Nanobody variants against a Bacillota DUF2262 protein

This site on a DUF2262 domain-containing protein from Bacillota mixes aromatic rings, charged side chains and glycines across a set of strands and loops. A binder has to cover the nonpolar surface while compensating any polar groups that it takes away from water. Everything said here about structures and binding outcomes comes from computational prediction, with nothing measured.

Target sequence: MTLEPYMAEVANNCYRLLEYIGDSQSDSRLEELIAEYLKPVVIKDLIGEFILNRAYSWFEGSIDFNGNKVSIMLDSNKNEKLPPKSFSYLKKFVEDIENRDYKIRKFIVKELWETAKDWIESEREADDLTEEYFYNSLYLGELSISEVGDMTLYYGDKEDIFAGHAIEINVRKNGEIDGATLVG

Starting nanobody (VHH): QVQLVETGGGLVQPGGSLRLSCTASGFDIGDHATNWVRQAPGKGLEWLSGINGIEGNTYYADSVKGRFTISRDNAKNTLYLQMNSLQPDDTAVYFCAKGPGFGGPIWRDPGYLAYWGQGTQVTVSS

Co-folded model of the target and the binder:
């Protein structure tokens, strides 16, 4: 993955640049510009607080669902008007989250049941593995929403069937589930 | 803002041990999957280990399983990597990193990791 070395190098260079600027010139105007650039941009709402990640141009936060903290990433709005459309899509998702979660977990079982059996049988006895056991092991861990309403969801499994790998689910704005794949 | 800072690197003889630390700020390390990744000279990024943000389960690349141990101290907001039986091939810059999301599954593919520390150099040489 060529992006991984680039991203690590960019992060390191940003820290080096900030250190260089501070060491070579203690100009209060430069310090003010740096502080304003670093000022957090926040969406505050009843469902949570979401903070802009400038490197990825999205807002980050979390919600609680089924006893788990679910990480949320929301594409930002380049027009700078808050909240972005992705946040409006999040609110609609949260209103229907139990039904959406049910449908997605059923889809995961349909698509990945044979894979789950293969992973379990290669590592241990599979006597207790049922579709219901697999379904009940799944949990929503992360959710990413675009400005046009497309969603990427990441599920984990509490029984460690997939050794910490995530299950990626892509859902279109209209609710159609495009697929379920192991990632990570 | 999210920040990760690695410390504890250095020069060590083959067979030796080191413990790396990664102090996090801007998020609670107990709520987020976090990872150790290394980059050997002239090589790509290699994911080494991660800890799940939900149950705290730990995961290891085959190359380090049995020699390295990931752990965290949530009260100090710090991630650790205990490295034993070090060999010259372990020479690298070691990073702690996390994905753009919080909690839940770990991300073994360094391409999905969004937040990175500056790295700490580990050199294994006689």
């Amino acid at each position: 993955m060529t992006l991984e070395p680039y991203m690590a190098e960019v992060a390191n260079n940003c820290y080096r640049l900030l250190e260089y600027i501070g060491d070579s010139q203690s100009d209060s105007r430069l310090e003010e510009l740096i502080a304003e650039y670093l000022k957090p941009v926040v969406i505050k709402d009843l469902i949570g607080e979401f903070i802009l990640n400038r490197a990825y141009s999205w807002f980050e936060g979390s919600i609680d669902f089924n006893g788990n903290k679910v990480s949320i990433m929301l594409d930002s709005n380049k027009n700078e008007k808050l909240p972005p459309k992705s946040f409006s899509y999040l609110k609609k998702f949260v209103e229907d989250i139990e039904n959406r979660d049910y449908k997605i977990r059923k889809f995961i079982v349909k698509e990945l049941w044979e894979t789950a059996k293969d992973w379990i049988e290669s590592e241990r006895e599979a006597d207790d593995l049922t579709e219901e056991y697999f379904y009940n092991s799944l949990y929503l861990g992360e959710l990413s929403i675009s400005e046009v309403g497309d969603m990427t969801l990441y599920y984990g499994d509490k029984e460690d069937i997939f050794a910490g790998h995530a299950i990626e689910i892509n859902v279109r704005k209209n609710g159609e589930i495009d697929g379920a794949t192991l990632v990570g | 803002q999210v920040q990760l800072v690695e410390t504890g690197g250095g020069l060590v003889q083959p067979g030796g041990s080191l413990r790396l630390s990664c102090t996090a700020s801007g998020f609670d390390i107990g709520d987020h999957a976090t990872n150790w990744v290394r980059q050997a000279p002239g090589k790509g990024l290699e994911w080494l280990s991660g800890i799940n943000g939900i149950e705290g389960n730990t995961y290891y690349a085959d190359s380090v399983k049995g020699r390295f141990t990931i752990s965290r101290d949530n009260a100090k907001n710090t991630l650790y990597l205990q490295m034993n039986s070090l060999q010259p091939d372990d020479t690298a810059v070691y990073f702690c990193a996390k994905g753009p999301g919080f909690g839940g599954p770990i991300w073994r593919d360094p391409g999905y990791l969004a937040y990175w520390g500056q790295g700490t150099q580990v050199t294994v040489s006689s």

Numbering is sequential along each chain and follows no antibody scheme. Each variant is built on and compared with the incumbent, the best design so far.

With Y59F in CDR2, the binder is predicted to hold the target more loosely. Binder Y59 hydrogen-bonds to target D160 and rests against D160, A163 and G164, whereas the F59 variant cannot be placed reliably. The swap removes only the hydroxyl, which suggests that its bond to the carboxylate matters. The start remains the incumbent.

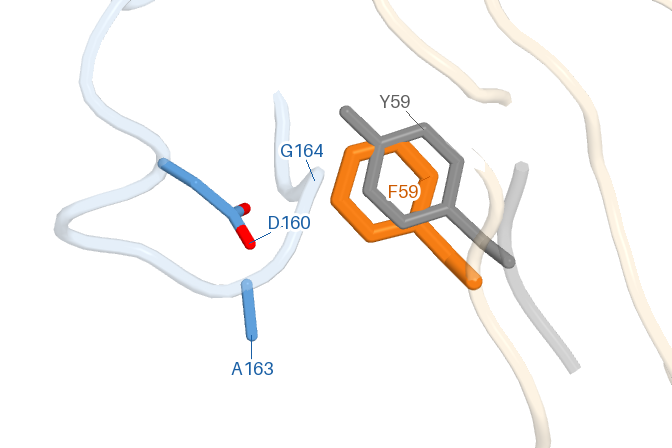
Y59F near target D160, A163 and G164, with the old side chain gray, the new one orange and target residues blue. Here and below, any dashes link polar atoms that lie close in one sampled model; a bond that most other predictions lack is treated as absent in the text.

The Y59L variant looks like a step backward in the prediction. Leucine is hydrophobic but offers the target's D160 loop neither a flat ring nor a hydroxyl, and no convincing complex emerges. Nonpolar bulk alone seems insufficient, and Y59 stays.

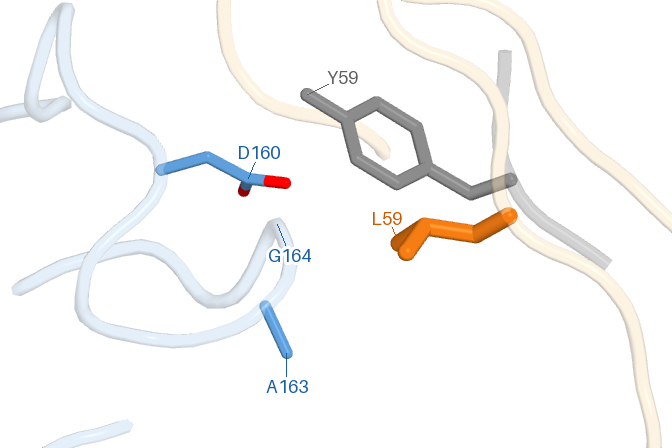
Y59L beside target D160, A163 and G164.

Following R108T in CDR3, the modelled complex is less stable. Binder R108 hydrogen-bonds to the backbone of target A163 and lies against H165 and G184. With threonine, the binder's position is uncertain. Its hydroxyl can form hydrogen bonds, but the short side chain probably cannot reach the same partner. The swap is dropped.

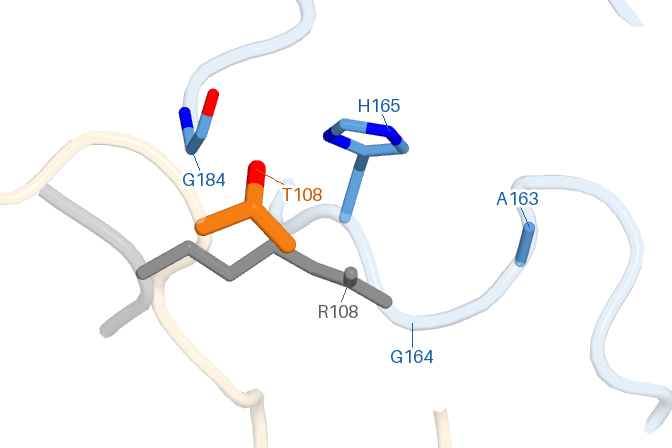
R108T with target A163, G164, H165 and G184.

Evaluated next, I54D is predicted to bind more weakly than the incumbent. Binder I54, in CDR2, touches target N68 and Y139, while the aspartate variant has no dependable binding geometry. The cost of stripping water from a carboxylate at a packing contact is a plausible cause. I54 is retained.

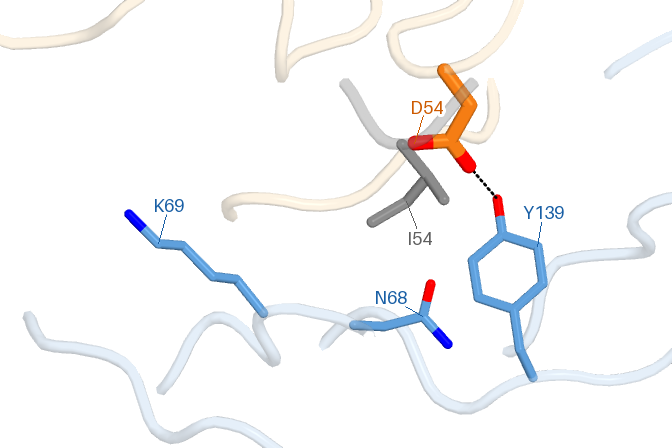
I54D near target N68, K69 and Y139.

Predicted engagement of the target by the P105F variant intensifies. Binder P105, in CDR3, contacts only target A166. Phenylalanine keeps that contact and spreads over G141, E142, Y154, Y155 and G156. Glycines leave the face of a strand open, so the ring probably fills a shallow hollow that proline cannot cover. The binder also shifts, and its W116 meets target L3, so the benefit may extend beyond the ring itself. P105F is carried forward.

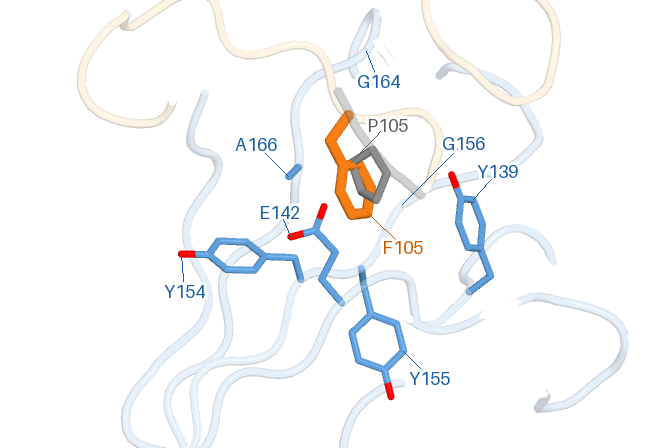
P105F among target Y139, E142, Y154, Y155, G156, G164 and A166.

With I54V and Y59I together, the binder is expected to hold the target far more loosely. In the incumbent, I54 leans on target Y139, and Y59 bonds to target D160 while covering A163 and G164. Both swaps shrink CDR2 side chains, and the variant cannot be docked with confidence. Losing the tyrosine fits the earlier results, but valine's share cannot be separated. Neither is kept.

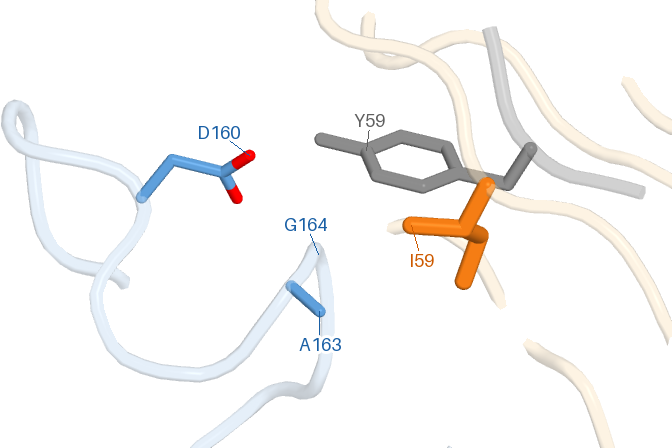
Y59I beside target D160, A163 and G164.

The I106K and Y112K double variant looks like a large step backward in the model. These CDR3 residues make packing contacts in the incumbent, I106 with target G164 and Y112 with target V183 and G184. No trustworthy arrangement appears with the lysines. Flexible, charged side chains probably suit these surfaces poorly, though either swap could dominate. Both are discarded.

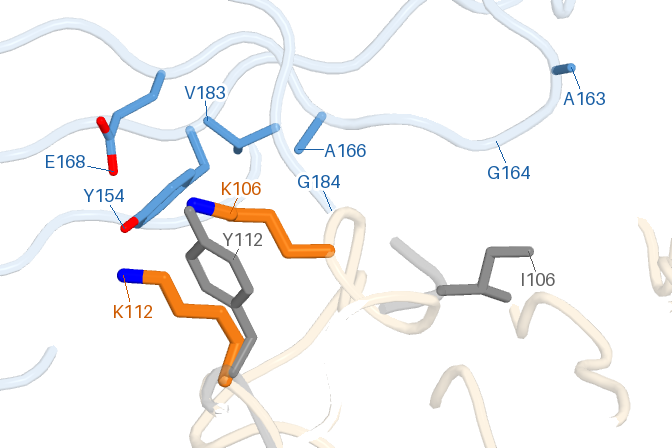
I106K and Y112K laid onto the earlier design's pose, near target Y154, G164, E168, V183 and G184.

Following D31R in CDR1, the computed complex is less stable. Binder D31, which forms a salt bridge with target K69 in the starting design, only grazes it in the incumbent. Arginine could be repelled by that lysine, but the variant's placement is too uncertain to show this, and so faint a contact explains little by itself. D31 stays.

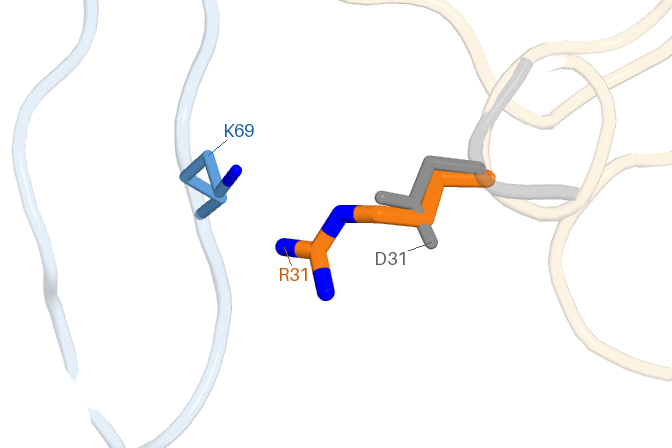
D31R laid onto the earlier design's pose, beside target K69.

On evaluation, R108L is predicted to bind far more weakly than the incumbent. Binder R108 here lies against target H165 and hydrogen-bonds to both it and the A163 backbone. Leucine's side chain can make neither bond, and the model settles on no clear complex. Together with threonine's result, this suggests a need for both reach and a polar tip. The incumbent stands.

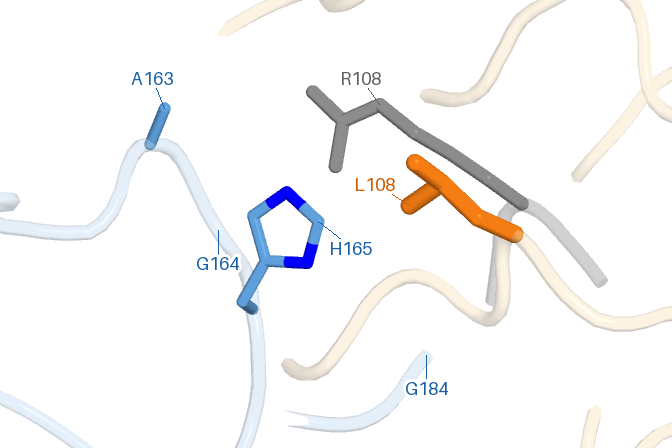
R108L with target A163, G164, H165 and G184.

Modelled engagement by the Y59M variant wanes sharply. Methionine is long and adaptable, but it cannot donate the hydrogen bond that binder Y59 gives target D160, and it has no ring to lay over A163 and G164. Those losses are the likely cause, although the new contacts are unresolved. The swap is set aside.

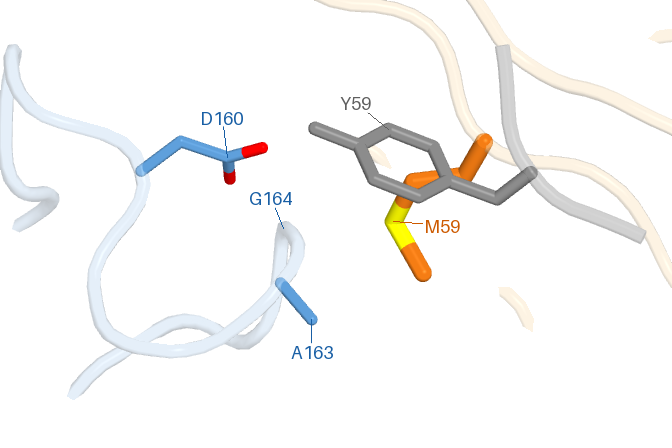
Y59M beside target D160, A163 and G164.

With G101L and F105N in CDR3, the binder is predicted to hold the target more loosely. Binder G101 only brushes target S71 and E142, whereas L101 sits against both and M73. N105, however, keeps only A166 from the broad target patch under the phenylalanine.

Elsewhere, binder D31 regains its salt bridge with target K69, binder F102 meets target G61, and the backbone of binder G103 bonds to target S71. Binder N57 loses a hydrogen bond to target D160, and binder W116 leaves target L3. The missing ring plausibly outweighs the added contacts, though neither swap is tested alone. Both are dropped.

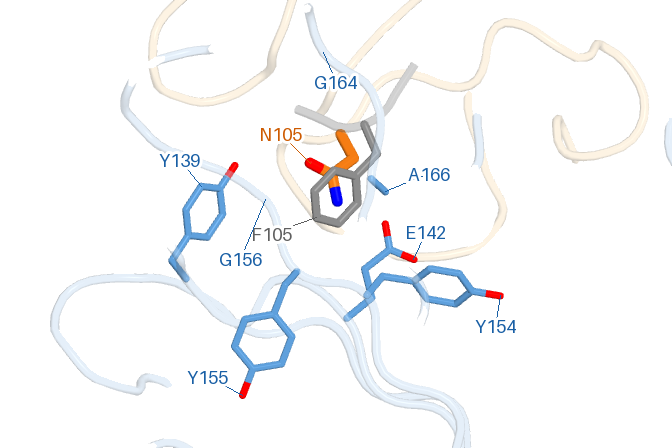
F105N among target Y139, E142, Y154, Y155, G156, G164 and A166.

The N57R variant looks like an improvement in the prediction. Binder N57, in CDR2, hydrogen-bonds to target D160. Arginine lies against the same residue and forms a salt bridge with it. Giving the carboxylate an oppositely charged partner, with some added packing, probably accounts for the gain. N57R joins P105F in the incumbent.

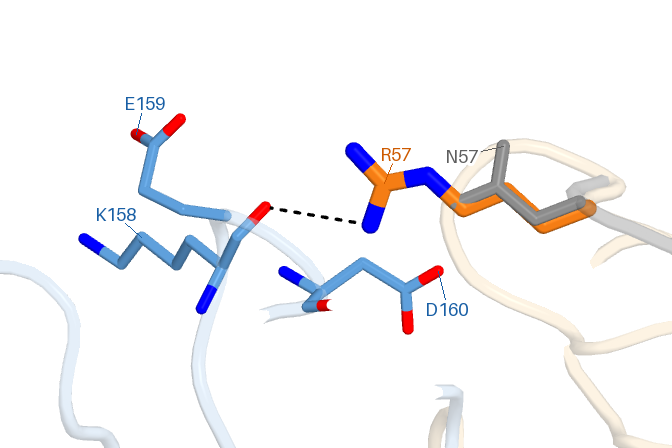
N57R near target K158, E159 and D160.

Following P100R and R108Y in CDR3, the modelled complex is more stable. Binder P100 touches target W58 and M73, while R100 touches only W58. Binder Y108 reproduces the arginine's hydrogen bond to the target A163 backbone and its contact with H165, so this role does not appear to need a positive charge.

The swapped residues' own contacts do not explain the gain. It may come from how the rest of the loop settles: binder F102 now rests on target S71, binder I106 on target G164, and binder D109 makes a backbone-to-backbone hydrogen bond with target G184. Both swaps are carried forward, and neither can be credited alone.

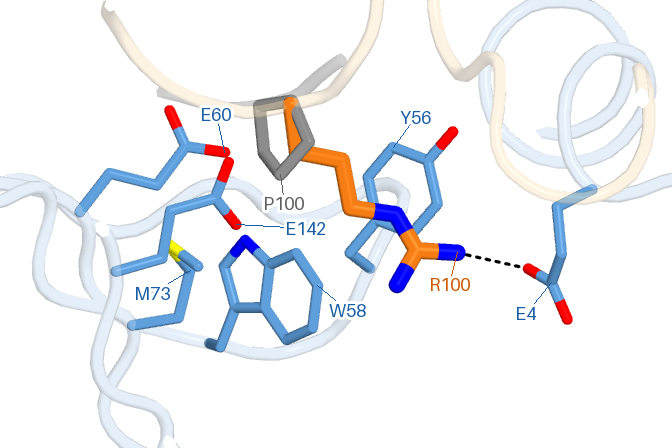
P100R with target E4, Y56, W58, E60, M73 and E142.

Evaluated on this background, I106Y is expected to bind more weakly than the incumbent. Binder I106 nestles against target G164, and their backbones share a hydrogen bond. Y106 makes no lasting contact with the target. The binder shifts, bringing its Y59 onto target G164 and costing its F102 the packing against target S71. The larger ring may disturb the seating of CDR3, so even a backbone bond can depend on the side chain. I106 stays.

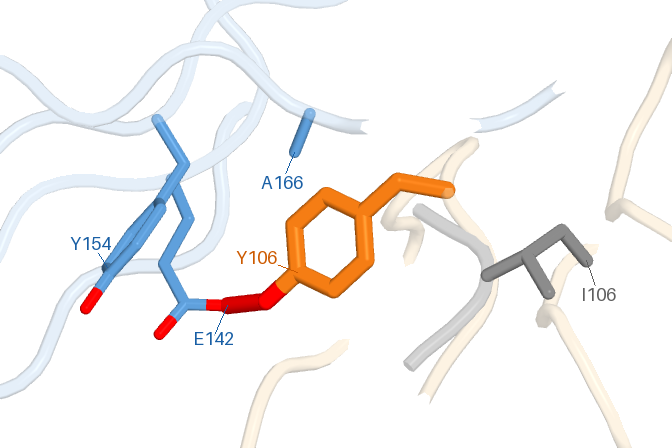
I106Y near target E142, Y154 and A166, with the old binder laid onto the new pose.

Predicted engagement wanes when Y59F is made in the present incumbent. This time the new contacts can be read. Binder F59 still touches target A163 but loses both the hydrogen bond and the packing with D160. Binder N52 picks up a bond to D160, apparently without making up the difference. This again points to the tyrosine hydroxyl, and Y59 is kept.

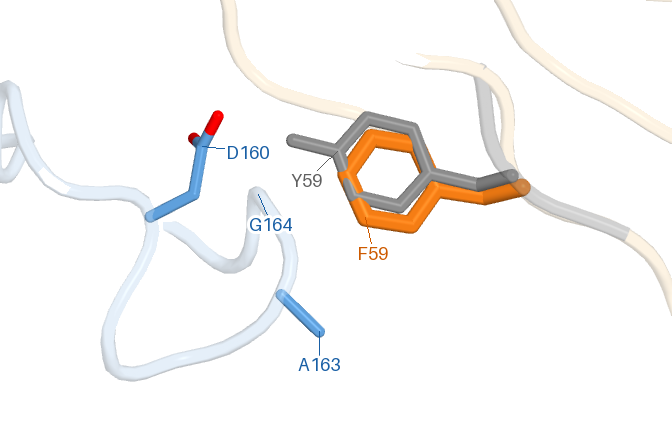
Y59F beside target D160, A163 and G164.

With Y59V and W107H, the binder is computed to hold the target far more loosely. Valine removes the ring and hydroxyl that binder Y59 presents to target A163 and D160. Histidine puts a smaller, more polar ring in CDR3 where W107 covers target Y154, A166 and G184. No credible binding mode results, and the pair is rejected. Since other replacements of Y59 do harm on their own, the cost of W107H remains unknown.

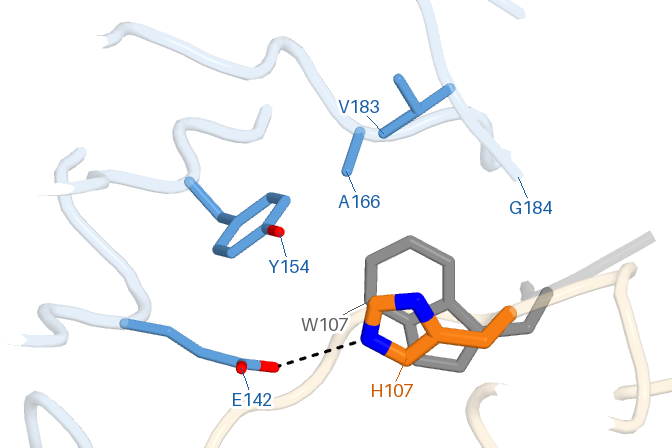
W107H among target E142, Y154, A166, V183 and G184.

The D109Y and Y112R variant looks like a step backward in the model. In CDR3, Y109 preserves the backbone bond to target G184 but loses the aspartate's packing there. R112 trades the tyrosine's contacts with target V183 and G184 for a salt bridge to E168. Binder W107 and Y108 gain contact with target V183 and G184 respectively, while binder F105 loses target E142. The new charge pair seems not to repay the lost packing, though the swaps cannot be judged separately. Neither is kept.

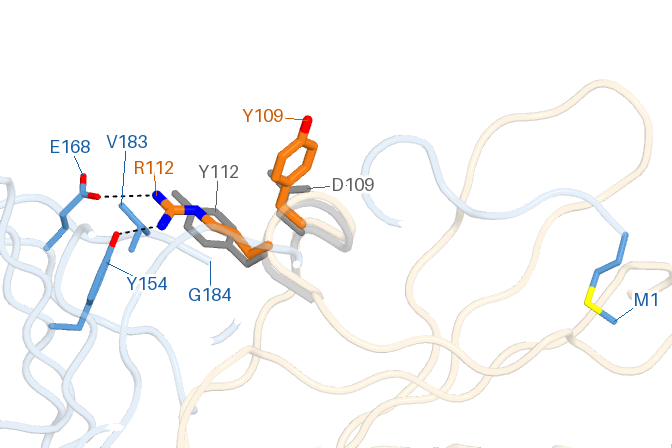
Y112R and D109Y with target M1, Y154, E168, V183 and G184.

The best design overall carries N57R, P100R, P105F and R108Y. It ranks far above the start in the predictions, and its interface is modelled with moderate confidence.

Final sequence: QVQLVETGGGLVQPGGSLRLSCTASGFDIGDHATNWVRQAPGKGLEWLSGINGIEGRTYYADSVKGRFTISRDNAKNTLYLQMNSLQPDDTAVYFCAKGRGFGGFIWYDPGYLAYWGQGTQVTVSS

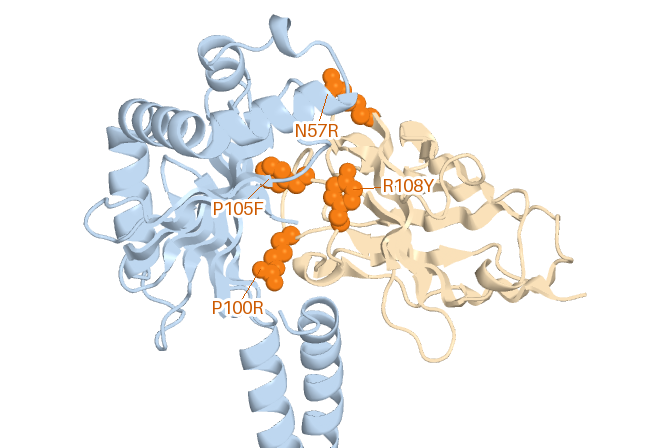
The whole final complex, with the target pale blue, the binder pale orange and side chains that differ from the start as orange spheres.

The predictions favor a binder whose CDR3 covers the target's strands with aromatic side chains. The clearest case is phenylalanine at binder position 105, over target G141, G156 and their neighbors. Binder F102 lies on target S62, K69 and S71, binder W107 on target Y154, A166 and G184, and binder Y112 on the target's C-terminus, though none of these three is tested alone.

At the target loop from D160 to H165, the predictions favor well-placed polar groups. Target D160 is best served by arginine at binder position 57 and tyrosine at 59. Isoleucine suits binder position 106, against target G164. Position 108 appears to want a long hydrogen-bond donor that reaches the target A163 backbone, either arginine or tyrosine, with tyrosine favored in combination with binder R100.

On the binder, the predictions argue against losing the hydroxyl at 59, short or nonpolar side chains at 108, tyrosine at 106, aspartate at 54 and arginine at 31. Less certainly, because the evidence comes from paired swaps, they also disfavor trading the packing residues at 105, 106, 107 and 112 for more polar or charged ones.